The target is a methyltransferase domain-containing protein from Streptomyces.

Here is the target sequence, which may be one domain of that protein: MRTPTTSSPPGTATTEPSRAPSPTPWLQADMLEAARIQPGHRVLEIGSGGYNAALIAELVGPTGHVTTLDIDPVVTERAVRFLHETGYSQVSVVTADAEHLPSKVVPKGGFDAIVVTVDTWDLPWIDALCVGGRLVAPLRLHGCHWAIGFTKAKGVLHCNEPLPALCPACCRN

And here is our starting design, a minibinder of 77 residues: MSRTLKVMFKVFPRMIRGAKDEEYLREVMEWFEENFEEFMEENGESEDFDEEEFEEYKKEMKREYSRRMGFLKRRER

Backbone model:
């Protein structure tokens, strides 16, 4: 299990792990674009930064739904406060282990998109994703964080091209 | 400018207006200065958001900050 790391607004990240690498605003925006989130979508965020969940809430609109999940109750409590204070109390905040998603969290047919904002070694969420759904997750390659999008088809994830803006800010020297 | 980036600028003032304590409000404003100002300097003008519009946005965010900070200082226990 990894401590979540993110480039997030104050009060949206975990207890401050030092200088953990985090997505910049650019990478956050590119990851959400790669998730192809549309009005009415049901979206899962893994890693409860608060700010990113609020962005997703705006993207799915009033007919969609956002669930944000983190294993650390300090993180989820902070996210609940942030979302309340910013006017996004409709976001569902869940304290749980992402590797063992509670079945009641997963909507019938699965999520339309899953956005992972924490480092991960595998992608155990295929069954939670609807057919045609998108999963976007960070990977560490060549000393940079890369964001990679996948589409679910026929029970498997298909890797799409890496994000075009992958690491321009992260990898700039 | 992408749809997601426009949403990011829409959500930020809600962070200011919703801040419940002075320390958090200062952190929110510092985060804005560290991330969005640098972002706009590197990107320059865009079809939807140019340098002049960003300067007006910054002025409005500073006004929102001052208003919220004043409210929080008066609400002390």
């Amino acid at each position: 299990m990894r401590t979540p790391t993110t480039s997030s607004p104050p009060g949206t990240a975990t207890t401050e792990p030092s200088r953990a690498p985090s997505p910049t605003p650019w990478l956050q925006a590119d990851m959400l674009e790669a998730a192809r989130i549309q009005p009415g979508h049901r979206v899962l965020e893994i890693g409860s930064g608060g700010y990113n969940a609020a962005l997703i809430a705006e993207l799915v609109g009033p007919t969609g739904h956002v669930t944000t999940l983190d294993i650390d109750p300090v993180v989820t409590e902070r996210a609940v406060r942030f979302l309340h204070e910013t006017g996004y109390s409709q976001v569902s905040v869940v304290t749980a282990d992402a590797e063992h998603l509670p079945s009641k969290v997963v909507p019938k047919g699965g999520f339309d998109a899953i956005v992972v904002t924490v480092d991960t070694w595998d992608l155990p969420w295929i069954d939670a994703l609807c057919v045609g759904g998108r999963l976007v997750a960070p990977l560490r390659l060549h000393g940079c964080h890369w964001a990679i999008g996948f589409t679910k088809a026929k029970g498997v994830l298909h890797c799409n091209e890496p994000l075009p803006a992958l690491c321009p800010a992260c990898c700039r020297n | 400018m992408s749809r997601t980036l426009k949403v990011m600028f829409k959500v930020f003032p809600r962070m200011i207006r919703g801040a419940k304590d002075e320390e958090y409000l200062r952190e929110v404003m510092e985060w804005f200065e560290e991330n969005f100002e640098e972002f706009m300097e590197e990107n320059g003008e865009s079809e939807d958001f140019d340098e002049e519009e960003f300067e007006e946005y910054k002025k409005e965010m500073k006004r929102e900050y001052s208003r919220r900070m004043g409210f929080l200082k008066r609400r002390e226990r």

Every structure and binding effect we discuss is a computed prediction, not a measurement.

Round one makes two mutations in the binder, G18E and W31Y. Gly18, in the first helix, only grazes the target's Glu85. Trp31, in the second, lies against target Ser8, Pro9, Pro10 and Tyr51 and hydrogen-bonds to the Ser8 backbone. Predicted binding is weaker, so the starting design remains the reference, the best so far, on which each round builds. The binder shifts, and Glu18 meets target Thr86 and Gly87, but Tyr31 keeps only Tyr51. The smaller ring probably cannot span the same surface.

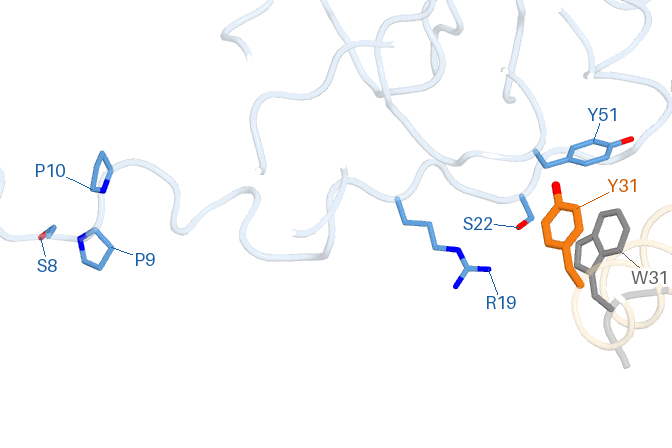
W31Y near target Ser8, Pro9, Pro10 and Tyr51, with the old side chain in gray, the new one in orange and target residues in blue. In every panel, a dashed line is a polar contact in that particular model; the text follows the consensus of the predictions, so the two can differ.

Round two puts two arginines on the second helix, F39R and N43R. Phe39 rests on the target's Trp26, while Asn43 has no regular partner. The result is a predicted loss. Both arginines touch Trp26, and Arg43 forms a salt bridge with target Asp30, but Arg39 sits near target Arg172. Repulsion between those like charges may outweigh the new bridge.

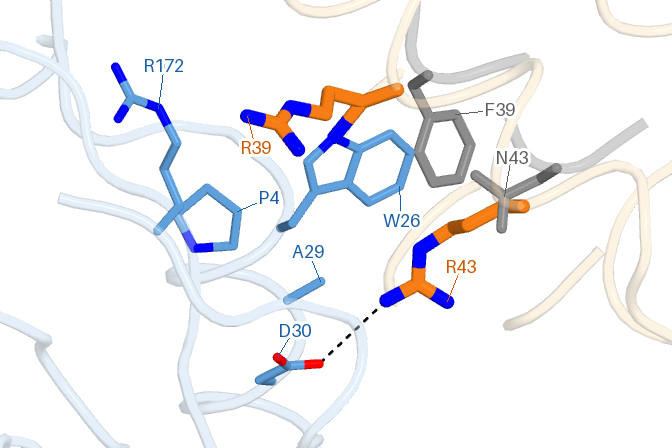
F39R and N43R beside target Trp26, Asp30 and Arg172.

In round three we have V7P and N35Q. Val7, in the first helix, contacts target Leu55 and Glu58, and Asn35, in the second, contacts target Pro25. Predicted binding is far weaker. No reliable complex emerges, so we have no new contacts to inspect. Proline is the natural suspect, since it lacks the backbone hydrogen needed within a helix.

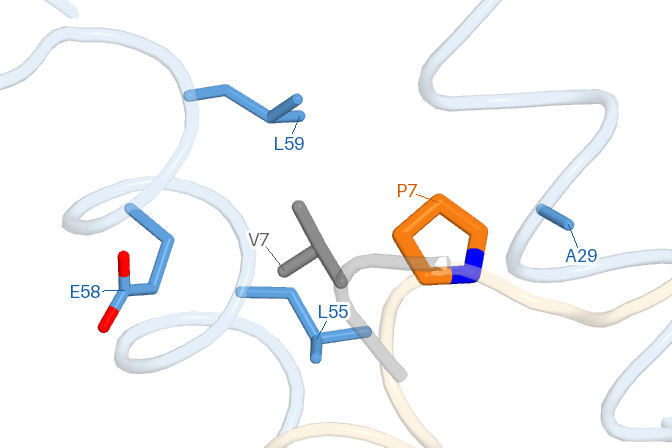
V7P laid onto the earlier design's pose, near target Leu55, Glu58 and Leu59.

Round four tries Y24L and N43I, both on the second helix. Tyr24 leans on the target's Pro10 and hydrogen-bonds to its backbone; Asn43 makes no lasting contact. This variant is inferior by the score. Leu24 merely brushes target Glu85, Ile43 finds no partner, and binder Arg14 loses its hydrogen bond to target Thr86. Leucine has no hydroxyl to offer, and the missing bonds may account for the loss.

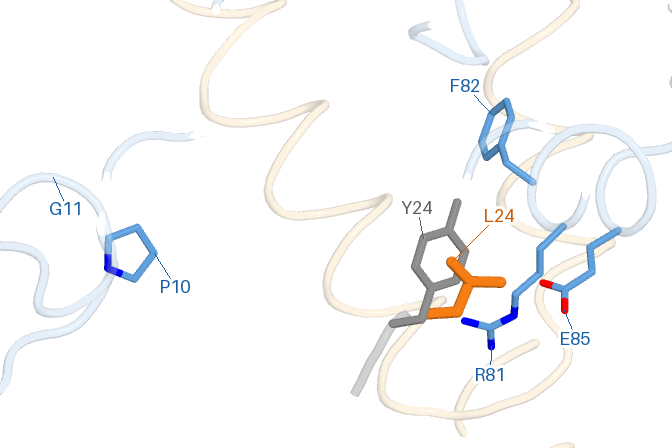
Y24L with target Pro10, Phe82 and Glu85.

Round five turns to the first helix with T4D and M8Y. Thr4 nestles among target Ala29, Leu32 and Glu33, hydrogen-bonding to Glu33 through both side chain and backbone. Met8 touches target Pro25 and Leu55, and its backbone bonds to target Tyr51. We get a large predicted loss, and the binder cannot be placed with confidence. Aspartate could be repelled by Glu33, or tyrosine could be too bulky.

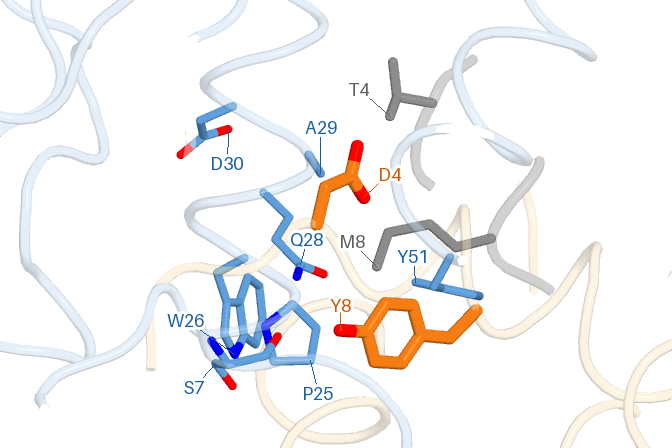
M8Y and T4D laid onto the earlier design's pose, near target Pro25, Ala29 and Tyr51.

For round six, the mutations are V7A and E45D. Val7 sits against target Leu55 and Glu58, while Glu45 is in a loop with no consistent target contact. Predicted binding is stronger, and this becomes the reference. Ala7 touches target Glu58 and Leu59, and Asp45 stays unengaged. Perhaps a smaller side chain lets the helix settle more comfortably, though we cannot separate the two mutations.

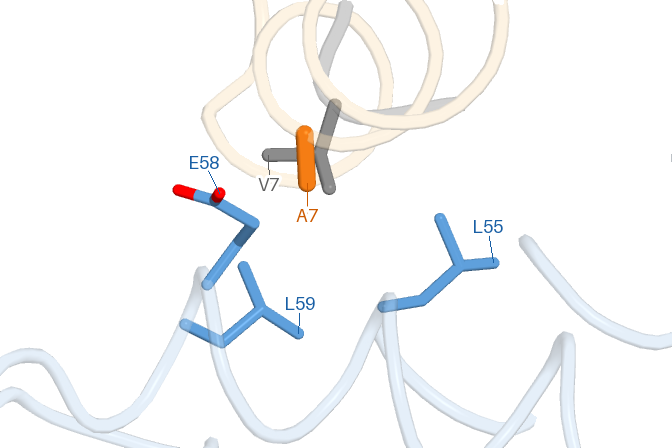
V7A beside target Leu55, Glu58 and Leu59.

Round seven pairs G18Q with K20H. Gly18 skims the target's Glu85, and Lys20, in the loop after the first helix, rests on it. By the score, the pair is inferior. Both new side chains contact Glu85, and His20 hydrogen-bonds to it, so the contacts offer no clear explanation. Notice that adding interactions does not guarantee a predicted gain.

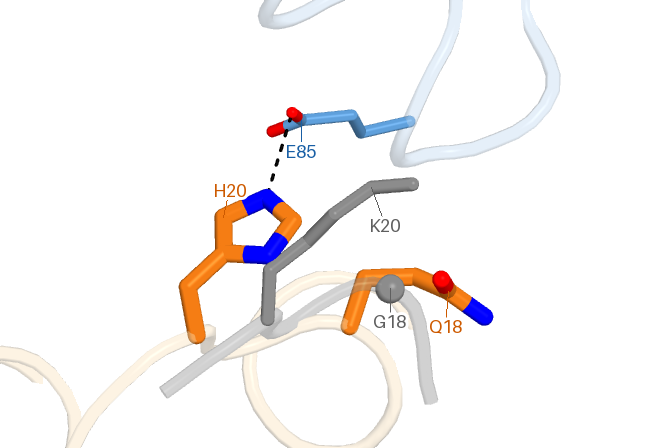
K20H and G18Q around target Glu85.

Round eight combines A7V with V28T. Ala7 contacts target Glu58 and Leu59, and Val28, in the second helix, just reaches target Pro10. The predicted loss is large. Val7 regains target Leu55 and Thr28 has no steady partner, but the binder moves: its Val11 leaves target Ala54 and Tyr88, and its Trp31 leaves target Tyr51. That fits a preference for alanine at position 7, although the polar threonine could also unsettle the binder's fold.

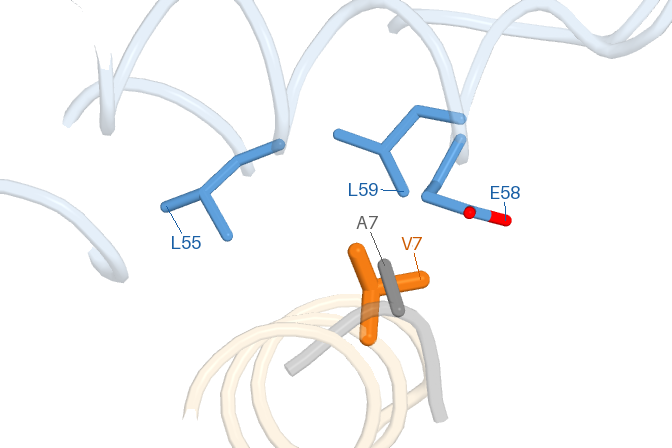
A7V with target Leu55, Glu58 and Leu59.

Round nine brings F39M and E42W to the second helix. Phe39 lies on the target's Trp26, and Glu42 has no stable contact. Here we see a predicted gain, and both mutations enter the reference. Met39 meets target Pro25, while Trp42 spreads across target Trp26, Ala29, Asp30 and Glu33 and hydrogen-bonds to Asp30. A broad ring bearing a hydrogen-bond donor plausibly suits this partly nonpolar, partly acidic patch, though methionine may contribute too.

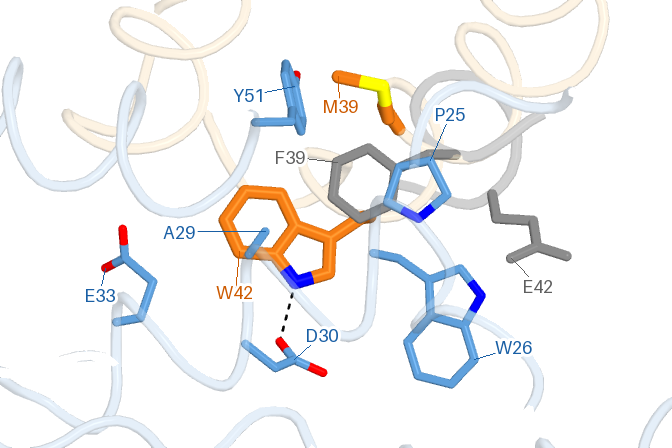
E42W and F39M near target Pro25, Trp26, Ala29, Asp30 and Glu33, with the old binder laid onto the new pose.

In round ten, Y24L comes with M39E. In the current reference, Tyr24 lightly touches target Phe82 and Met39 sits on target Pro25. Predicted binding is much weaker. The binder repositions, with Leu24 against Phe82 and Glu39 only skirting target Trp26, Gln28 and Ala29. A carboxylate is probably a poor match for the nonpolar surface at Pro25, but Y24L has now appeared in two losses and may share the blame.

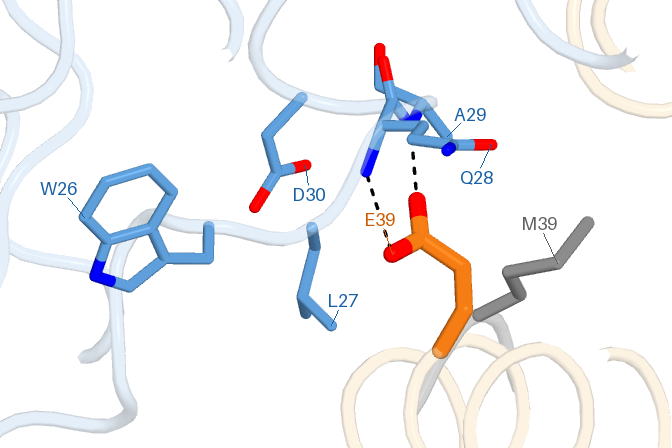
M39E near target Trp26, Gln28 and Ala29, with the old binder laid onto the new pose.

Round eleven replaces two arginines of the first helix, through R3W and R14M. Arg3 hydrogen-bonds to the target backbone at Ile37 and Leu59. Arg14 lies along target Thr86 and Tyr88, bonding to the Thr86 backbone and to Tyr88. The variant is far inferior by the score and yields no trustworthy binding arrangement. Neither replacement can donate hydrogen bonds in several directions as arginine does, so the helix may lose anchors at both ends.

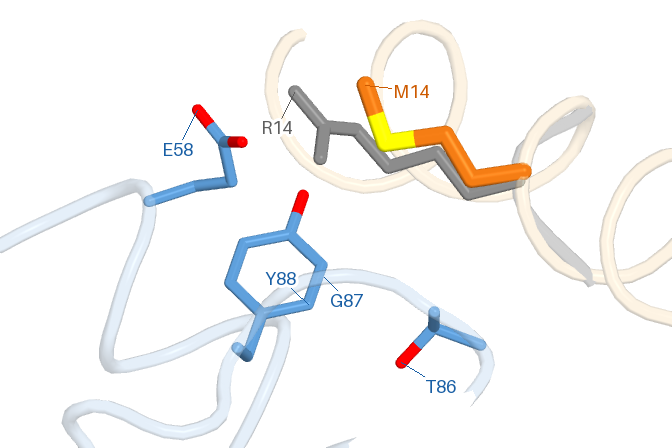
R14M laid onto the earlier design's pose, near target Glu58, Thr86 and Tyr88.

Round twelve changes two asparagines, with N35T and N43D. Asn35 touches the target's Pro25, and Asn43 remains without a partner. This design is superior by the score and takes over as the reference. Thr35 still touches Pro25, and Asp43 makes no persistent contact, so the contacts do not explain the gain.

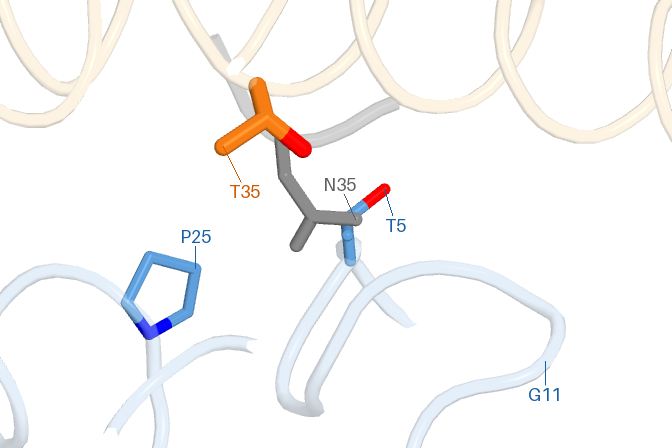
N35T with target Thr5, Gly11 and Pro25.

Round thirteen tests R14L and T35A. Arg14 holds its hydrogen bonds to target Thr86 and Tyr88, and Thr35 rests on target Pro25. A large predicted loss follows. Both replacements keep those neighbors, but Leu14 makes neither hydrogen bond, and binder Trp42 loses its bond to target Asp30. This suggests that nonpolar contact alone is insufficient at position 14, although the alanine may matter as well.

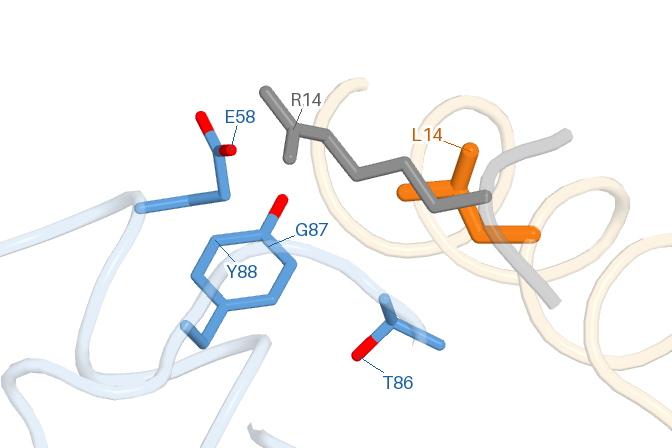
R14L beside target Thr86, Gly87 and Tyr88.

In round fourteen we look at M8H and K20R. Met8 now contacts target Leu55, and Lys20 contacts target Glu85. Predicted binding comes out weaker. His8 keeps Leu55 and hydrogen-bonds to target Tyr51, and Arg20 forms a salt bridge with Glu85, while binder Ala7 loses target Glu58. Taking a polar histidine out of water may cost more than those new bonds repay.

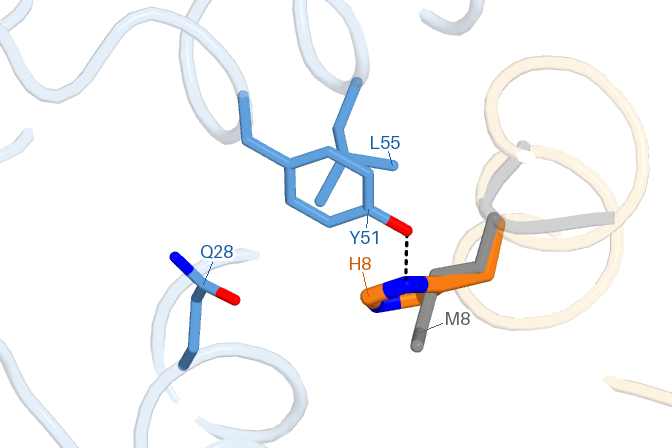
M8H with target Gln28, Tyr51 and Leu55.

Round fifteen makes E34Y and W42K on the second helix. Glu34 has no regular target contact; Trp42 covers target Trp26, Ala29 and Glu33 and bonds to target Asp30. By the score, this design is far inferior. The binder shifts, and neither new residue holds on to the target. Losing the tryptophan's broad footprint is the likeliest cause, and lysine's positive charge finds no partner in that patch.

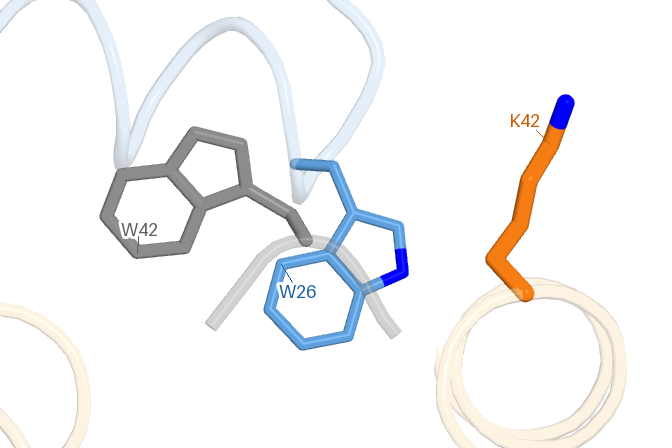
W42K near target Trp26, with the old binder laid onto the new pose.

Round sixteen places aromatic rings on the first helix with V11Y and R14W. Val11 sits among target Tyr51, Ala54, Leu55 and Tyr88, and Arg14 bonds to target Thr86 and Tyr88. Predicted binding is far weaker, with no dependable model of the complex. Tyrosine may overfill the space that valine occupies, and tryptophan is unlikely to reproduce arginine's hydrogen bonds.

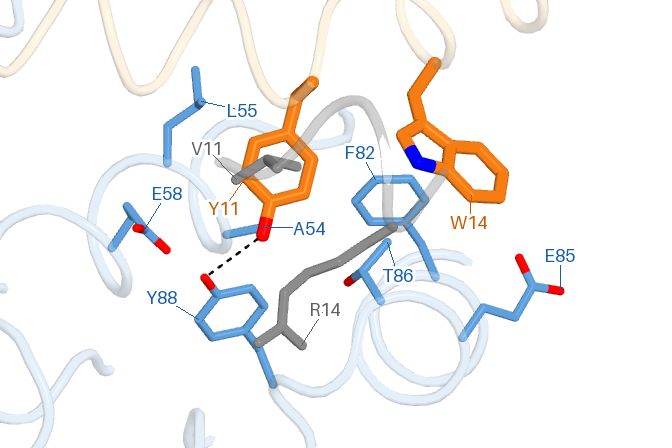
V11Y and R14W with target Ala54, Leu55, Thr86 and Tyr88.

Round seventeen introduces T4V and A7E. Thr4 hydrogen-bonds to target Glu33 while touching target Ala29 and Leu32, and Ala7 lies against target Glu58. The outcome is a large predicted loss, and the binder's placement is too uncertain to read contacts from. Chemistry offers two possible reasons: valine has threonine's shape without its hydroxyl, and glutamate brings bulk and negative charge next to Glu58.

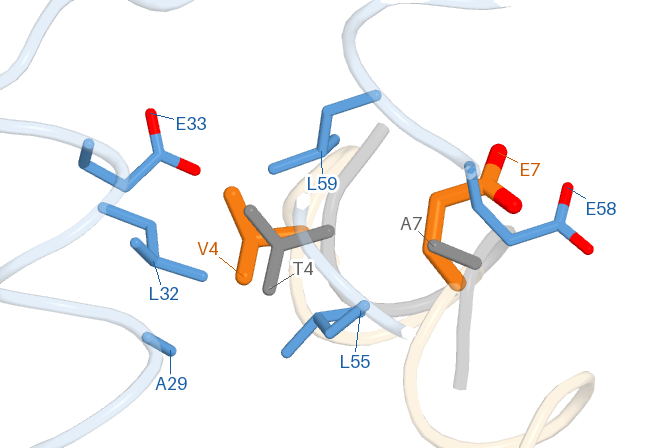
T4V and A7E with target Ala29, Leu32, Glu33 and Glu58.

Round eighteen tries M8Q and M39Y. Met8 touches target Leu55, and Met39 lies over target Pro25 and Trp26. Predicted binding is weaker, so the reference stands. Gln8 keeps Leu55 and hydrogen-bonds to target Tyr51, but Tyr39 retains only Trp26, and binder Trp42 loses target Ala29, Asp30 and Glu33. The stiffer ring may displace that nearby tryptophan, and once again a polar residue at position 8 comes with a loss.

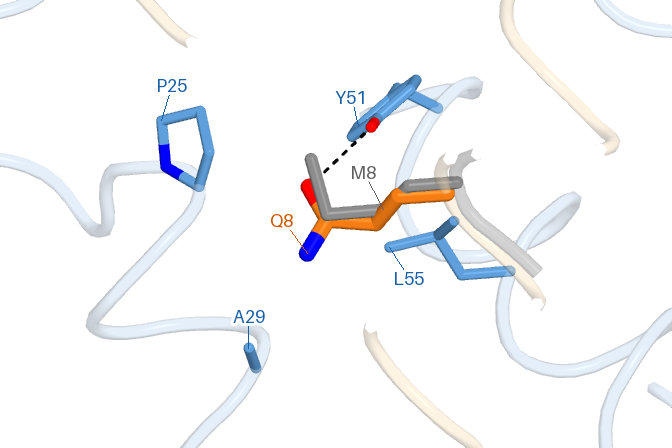
M8Q beside target Pro25, Ala29, Tyr51 and Leu55.

The best design overall is therefore the reference from round twelve. It carries V7A, N35T, F39M, E42W, N43D and E45D, its interface is modelled with confidence, and its predicted binding is far stronger than that of the starting design.

Here is its sequence: MSRTLKAMFKVFPRMIRGAKDEEYLREVMEWFEETFEEMMEWDGDSEDFDEEEFEEYKKEMKREYSRRMGFLKRRER

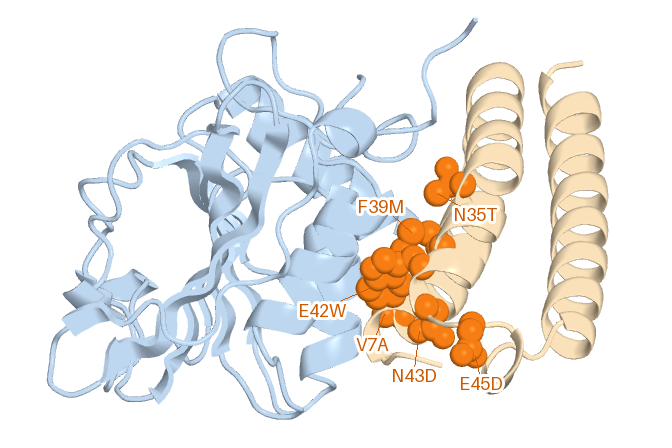
The whole final complex, with the target in pale blue, the binder in pale orange and the side chains that differ from the start as orange spheres.

So what does this target want? Because the mutations came in pairs, each preference is an inference. On the binder's first helix, the predictions favor hydrogen-bonding residues at the ends: Arg3 for the target backbone at Ile37 and Leu59, Thr4 for target Glu33, and Arg14 for target Thr86 and Tyr88. Between them, they favor nonpolar side chains of modest size, with a small Ala7 against target Glu58, a flexible Met8 on target Leu55, and a compact Val11 among target Tyr51, Ala54, Leu55 and Tyr88.

On the second helix, they favor Trp31 against target Tyr51, Thr35 and a pliable Met39 around target Pro25 and Trp26, and the broad ring of Trp42 across target Trp26, Ala29, Asp30 and Glu33.

The predictions argue against proline within the binder's first helix, acids at positions 4 and 7, bulk at 11, polar or charged replacements at 8 and 39, and giving up Arg14 or Trp42. Above all, they favor preserving these contacts together, since a new hydrogen bond or salt bridge often comes with weaker predicted binding when other parts of the interface let go.